The site on this target, a FecR family protein from Bordetella pertussis, poses a mixed chemical problem. Most of it is β-strand, with backbone groups that want hydrogen-bonding partners. Greasy patches lie between the strands, and charged side chains, many of them arginines, surround them. A binder has to fill the greasy patches, pair with the exposed backbone and put the right charge beside each charged residue, all at once. The starting binder was a 73-residue minibinder that met the site with an N-terminal segment, a loop and two helices. Nothing here was measured: the structures are computed models, and the effect of each sequence change was inferred from how a structure prediction model scored the interface.

Target sequence: MADASTGVGERRQIVPGPGVRLVLASDSAVRLRIDATRRAIALLRGEMLVDVHSGAAQPALQVDTGYGMALAEQARFGVCRAGGSARIGVYAGSVQVASAPHAPWHRGEAGESLRLD

Starting binder sequence: MKKEKKPFIPKFLEGMEPEEMTVDELKIAISYYLSYLGFEYAKNYDEIEERLDKMSIEELREFAKELKEEAEQ

## E4D with L52K

The first design made two changes to the binder: E to D at position 4, in its N-terminal strand, and L to K at position 52, in helix 2. The binding outlook was likely negative, by a large margin. In the starting design, E4 paired backbone to backbone with the target's S113 and also hydrogen-bonded to it, while L52 sat at the edge of the interface near the target's R76. With both changes in place the model could no longer dock the binder with confidence. Aspartate keeps the charge on a shorter side chain, and K52 brought a positive charge towards R76, so either may have hurt; the pair was not separated.

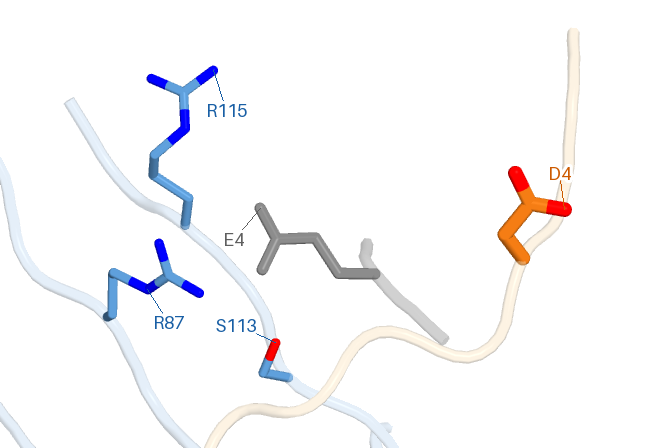
Close-up of E4D, with the old side chain in gray, the new one in orange and target residues R87, S113 and R115 in blue. Only one of the repeated predictions is pictured each time, with dashes for its possible hydrogen bonds; the text goes by what most predictions agree on, which may be fewer bonds.

## A42M

The next design changed A to M at position 42, in the loop leading into helix 2. My read was a probable loss in affinity, again a large one. A42 paired with the target's G93, backbone to backbone. The methionine version gave no pose the model trusted. A likely reason is size: a long side chain is hard to fit where the two backbones run this close.

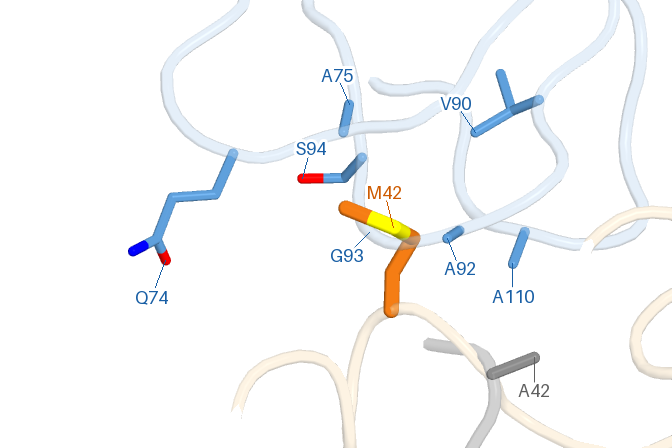
Close-up of A42M beside target residues V90, A92, G93 and A110.

## M16K with K43N

Two loop positions changed here: M to K at position 16 and K to N at position 43. The verdict was strongly destabilizing for predicted binding. M16 had lain against the target's R11, and K43 had formed a salt bridge with the target's E109. Afterwards K16 put a positive charge beside R11, and N43 had lost E109, grazing R76 and A92 instead. Contacts from E25, K27 and I28 thinned as well. Charge probably explains much of this, with one repulsion added and one attraction removed, though the two changes cannot be ranked.

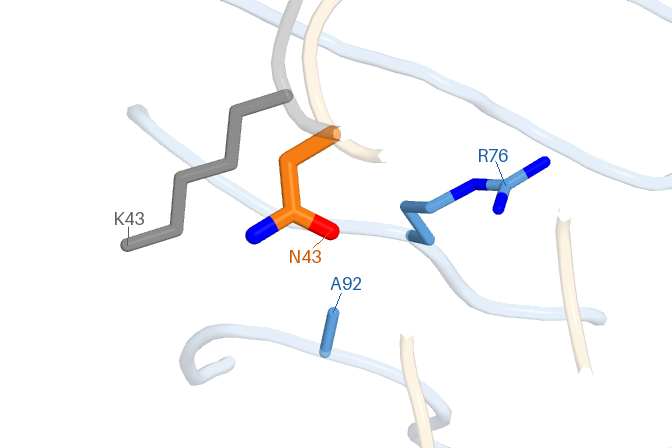
Close-up of K43N beside target residues R76 and A92.

## I28F

This design changed I to F at position 28, in helix 1, facing the target's greasy centre. Predicted affinity held steady, so the incumbent stayed. I28 had packed on the target's L49 and Y91. F28 kept both and also reached V23, V50, D51 and R76, while D46 elsewhere in the binder lost its hydrogen bond to Q74. Both side chains are apolar, which probably suits this patch, but the wider contact brought no predicted benefit.

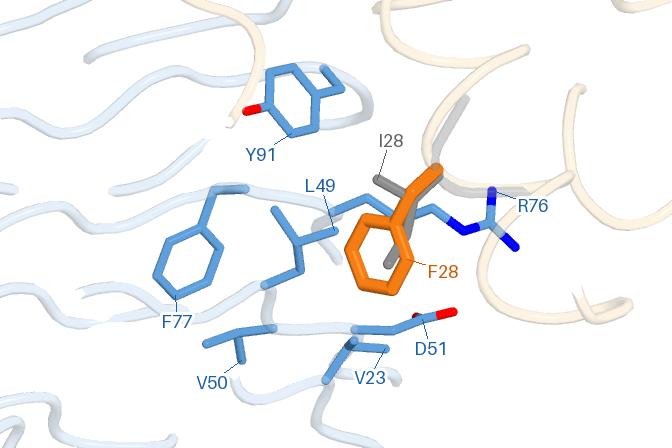
Close-up of I28F beside target residues V23, L49, V50, D51, R76 and Y91.

## M1I with D46R

The changes were M to I at position 1, the binder's first residue, and D to R at position 46, in helix 2. The model expected binding to rise, by a plain margin, and this design became the incumbent. M1 had packed on the target's V97, H106, L114 and L116; I1 kept those and added A98 and S99. D46 had hydrogen-bonded to Q74, whereas R46 held no steady contact. The isoleucine suits a greasy pocket, but so did the methionine, and the contacts do not show which change mattered.

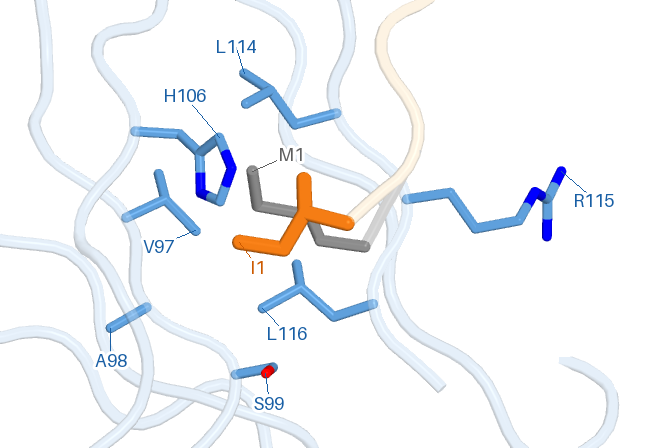
Close-up of M1I beside target residues V97, A98, S99, H106, L114 and L116.

## E20D with K27R

Both changes kept their charge: E to D at position 20, in a loop, and K to R at position 27, in helix 1. Predicted affinity showed a large loss, and the incumbent stood. Residue 20 only grazed the target's R11 before and after. Residue 27 stayed close to R76, like charge facing like charge, but no longer packed against it. Elsewhere, E25 lost its contacts with R11 and Q13, and F8 its contact with V79. These shifts go with the drop without really explaining it.

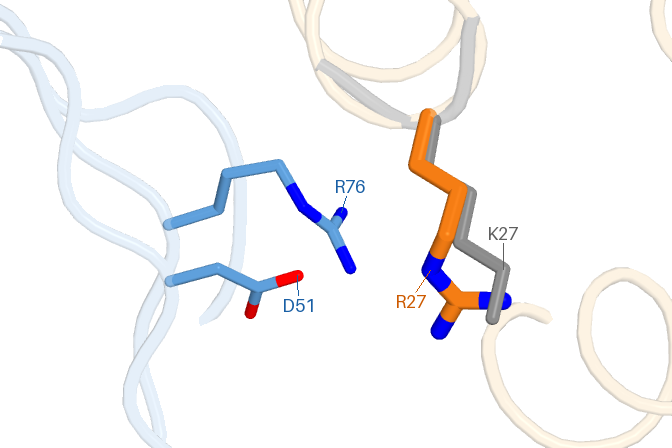
Close-up of K27R beside target residues D51 and R76.

## F12L with I28N

This design changed F to L at position 12, in the loop before helix 1, and I to N at position 28. The binding outlook was likely negative, and strongly so. F12 had packed on the target's L49; L12 kept that and touched R11, V23 and A25 too. N28 held L49 and gained a hydrogen bond to R76, but gave up Y91. Polarity at position 28 is the likelier culprit, since phenylalanine there had been tolerated, but F12L was never tried alone.

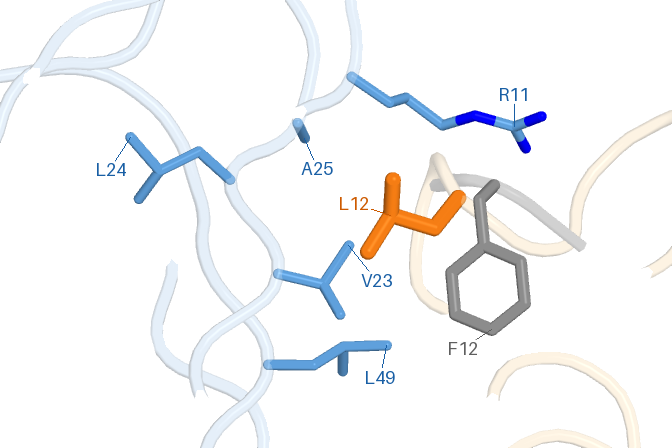
Close-up of F12L beside target residues R11, V23, A25 and L49.

## Y32S with Y45F

Two tyrosines changed: Y to S at position 32, in helix 1, and Y to F at position 45, in helix 2. My read was a probable loss in affinity, and a large one. Y32 had packed on the target's Y91. Y45 had hydrogen-bonded to D51 while lying over H53, Q74, A75 and R76. No trusted pose came back for the variant. Serine removes an aromatic ring and phenylalanine removes a hydroxyl, and either loss could plausibly matter here.

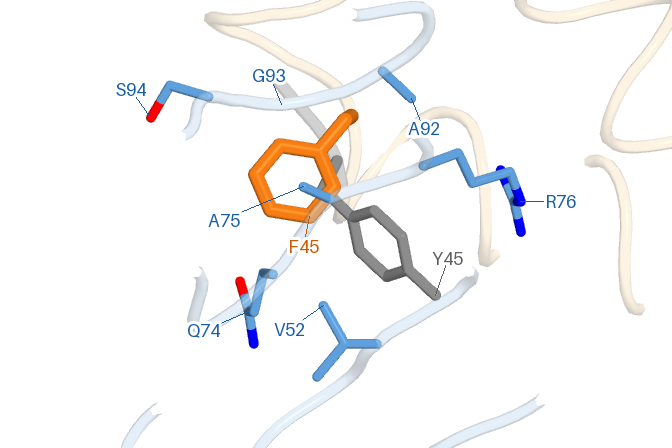
Close-up of Y45F beside target residues V52, Q74, A75, R76 and A92.

## I48V

A single change, I to V at position 48 in helix 2, came next. The verdict was stabilizing for predicted binding, by a plain margin, and the valine was carried forward. I48 had only brushed the target's R76 and A92, and V48 brushed R76 alone. Such slight contacts do not explain the gain.

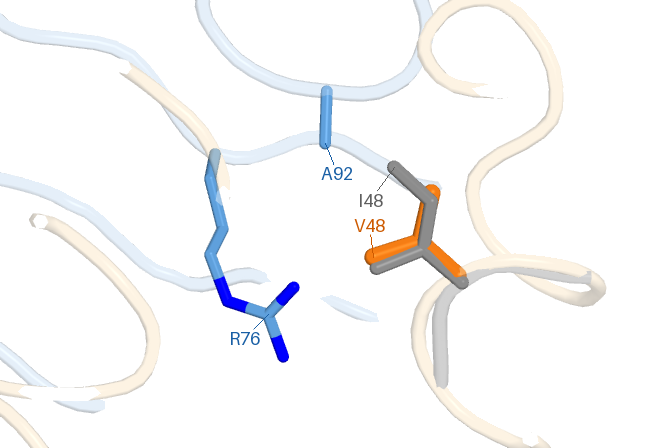
Close-up of I48V beside target residues R76 and A92.

## P10K

The change was P to K at position 10, in the loop crossing the target's greasy centre. Predicted affinity declined, plainly though not drastically, so the incumbent remained. P10 had packed on the target's L49 and Y91; K10 held nothing steadily. The neighbouring I9 moved onto both residues, which evidently did not make up the difference. A charged side chain is probably a poor match for an apolar patch.

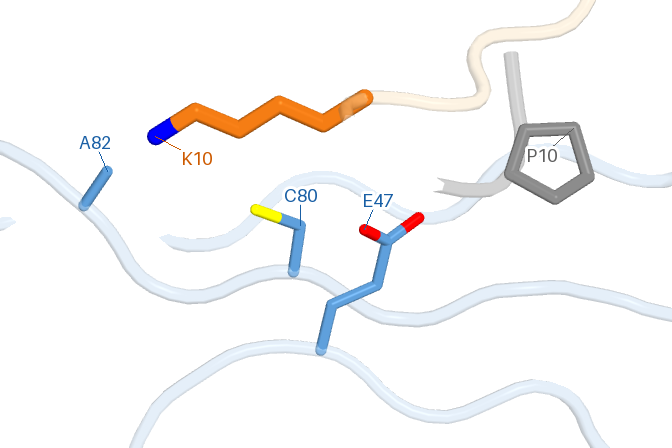
Close-up of P10K beside target residues E47, C80 and A82.

## I1M

Here I went back to M at position 1, with the other accepted changes kept. The model expected binding to hold, and the isoleucine stayed. M1 still packed on the target's V97, H106, L114 and L116, losing only A98. Either apolar side chain seems to fill this pocket, which suggests that M1I alone added little to the earlier gain.

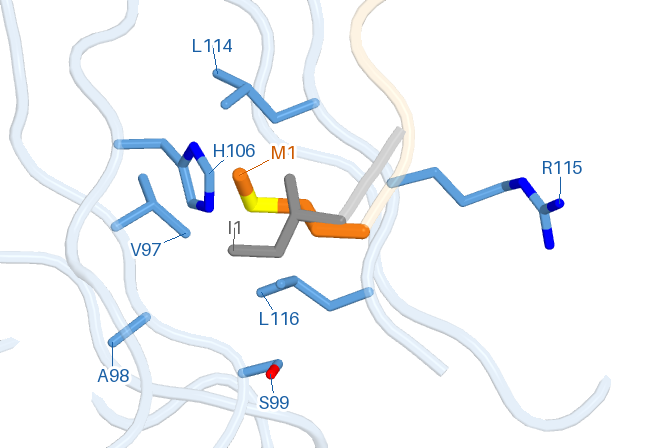
Close-up of I1M beside target residues V97, A98, H106, L114 and L116.

## F8V with S31W

This design changed F to V at position 8, in the N-terminal loop, and S to W at position 31, in helix 1. Predicted affinity showed a large loss. F8 had been buried among the target's G78, V79, C80, R87, I88 and G89, with its backbone bonded to Y91 and S113. S31 had hydrogen-bonded to R76 and rested on Y91. The model had no confidence in where the variant sat. Valine is too small to fill the space of a phenylalanine, and tryptophan is far bulkier than serine; both may have contributed.

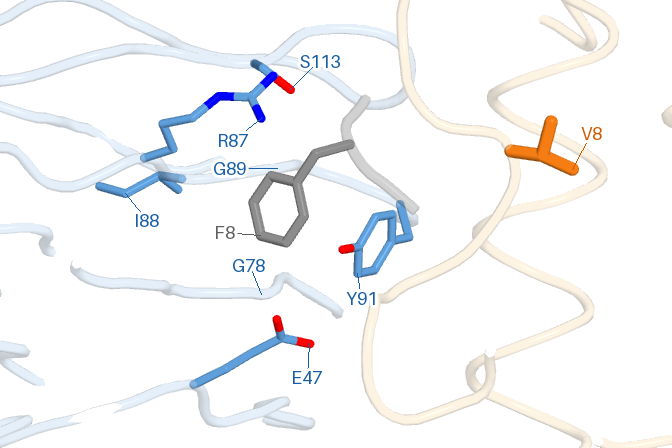
Close-up of F8V beside target residues G78, R87, I88, G89, Y91 and S113.

## R46K

The change was R to K at position 46 in helix 2, one positive side chain for another. The binding outlook was likely neutral, and the arginine was kept. Neither residue held a steady contact with the target, so there was little for the swap to disturb.

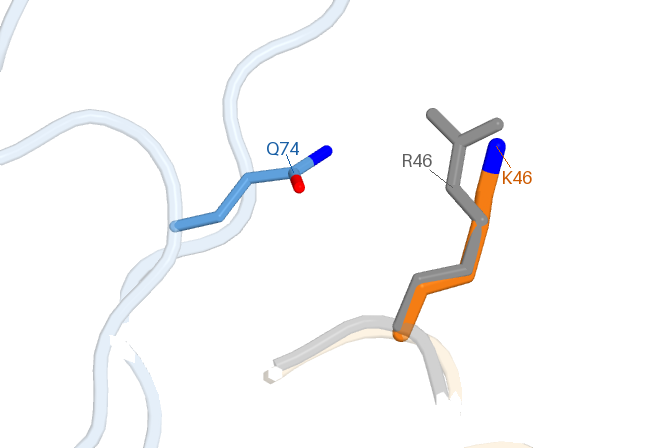
Close-up of R46K beside target residue Q74.

## K11Q with M16T

Two loop changes came together: K to Q at position 11 and M to T at position 16. My read was a probable gain in affinity, a plain one, and the design became the incumbent. K11 had bonded through its backbone to the target's E47. Q11 kept that bond, packed on A25 and added a side-chain hydrogen bond to the backbone of S26. M16 had packed on R11, while T16 hydrogen-bonded to it. A small polar residue probably suits an arginine better than a greasy one, but the pair shared the result.

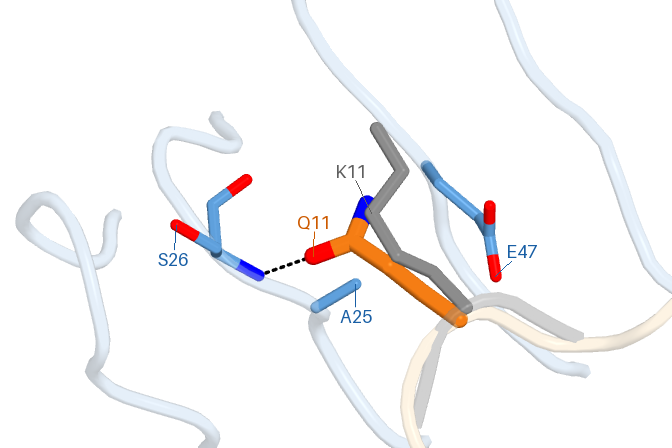
Close-up of K11Q beside target residues A25, S26 and E47.

## D24Y

This design changed D to Y at position 24, in helix 1. The verdict was neutral for predicted binding, and the aspartate stayed. D24 had formed a salt bridge with the target's R21. Y24 gave that up, packed on Q13, R21, V23 and D51, and hydrogen-bonded to the backbone of R21 and D51. Elsewhere, K3 lost its salt bridge with E112 and E25 its hold on Q13. The new contacts and the lost ones may roughly have cancelled.

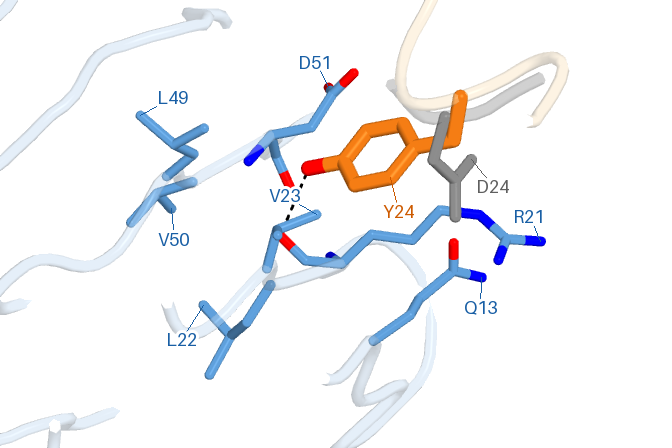
Close-up of D24Y beside target residues Q13, R21, V23 and D51.

## Q11K

Here Q went back to K at position 11, with T16 left in place. Predicted affinity held steady, and the glutamine stayed. K11 lost the bond to S26 but kept A25 and the backbone bond to E47. Glutamine therefore seems to have added little on its own, which hints that M16T mattered more in the earlier pair, though it was never tested alone.

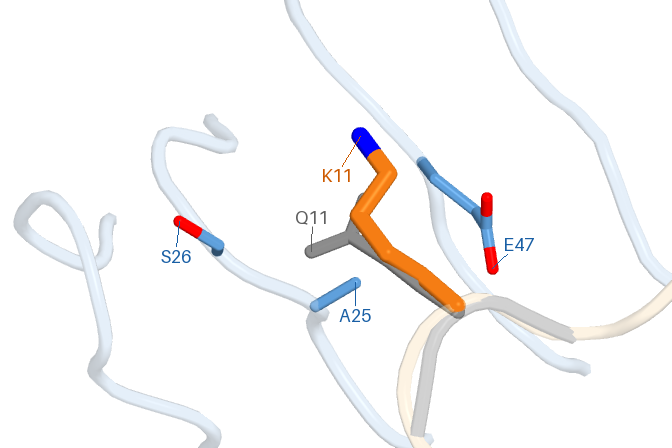
Close-up of Q11K beside target residues A25, S26 and E47.

## The best design

The best design overall was the one that introduced Q11 and T16. It differs from the start by M1I, K11Q, M16T, D46R and I48V, and its predicted binding was far stronger than the starting design's.

Final binder sequence: IKKEKKPFIPQFLEGTEPEEMTVDELKIAISYYLSYLGFEYAKNYREVEERLDKMSIEELREFAKELKEEAEQ

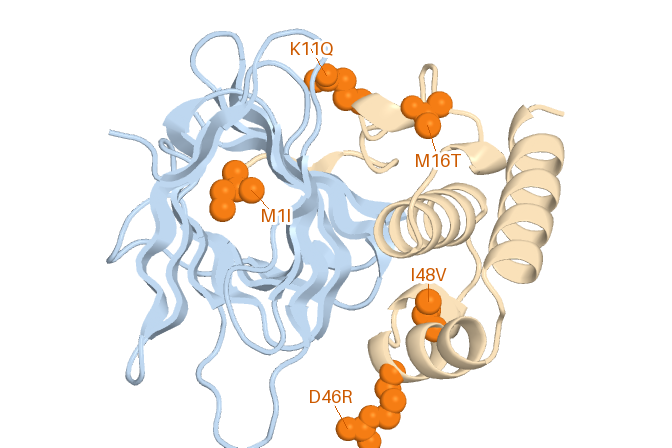
The whole final complex, with the target in pale blue, the binder in pale orange and the changed side chains as orange spheres.

## What this target wants from a binder

The predictions favor an apolar core. Position 1 needs a greasy side chain, with isoleucine and methionine about equal. Position 10 favors proline over lysine against L49 and Y91. Position 28 accepted isoleucine or phenylalanine, while asparagine appeared only in a failed pair. F8, Y32 and Y45 are best kept, though each was changed only alongside another residue.

Around that core, charge and size matter. Beside R11, threonine at position 16 came with a gain and lysine with a loss, each time in a pair, so a small polar residue looks the safer choice. K43 opposite E109 and E4 near S113 are worth keeping on similarly shared evidence. Alanine at position 42 should stay small, a lesson from a change made alone. Positions 11 and 24 tolerated quite different side chains, and position 46 took arginine or lysine equally; valine at 48 helped for reasons the contacts do not show. What to avoid is positive charge beside the target's arginines, polar or charged groups over L49 and Y91, and bulk where the backbones pair.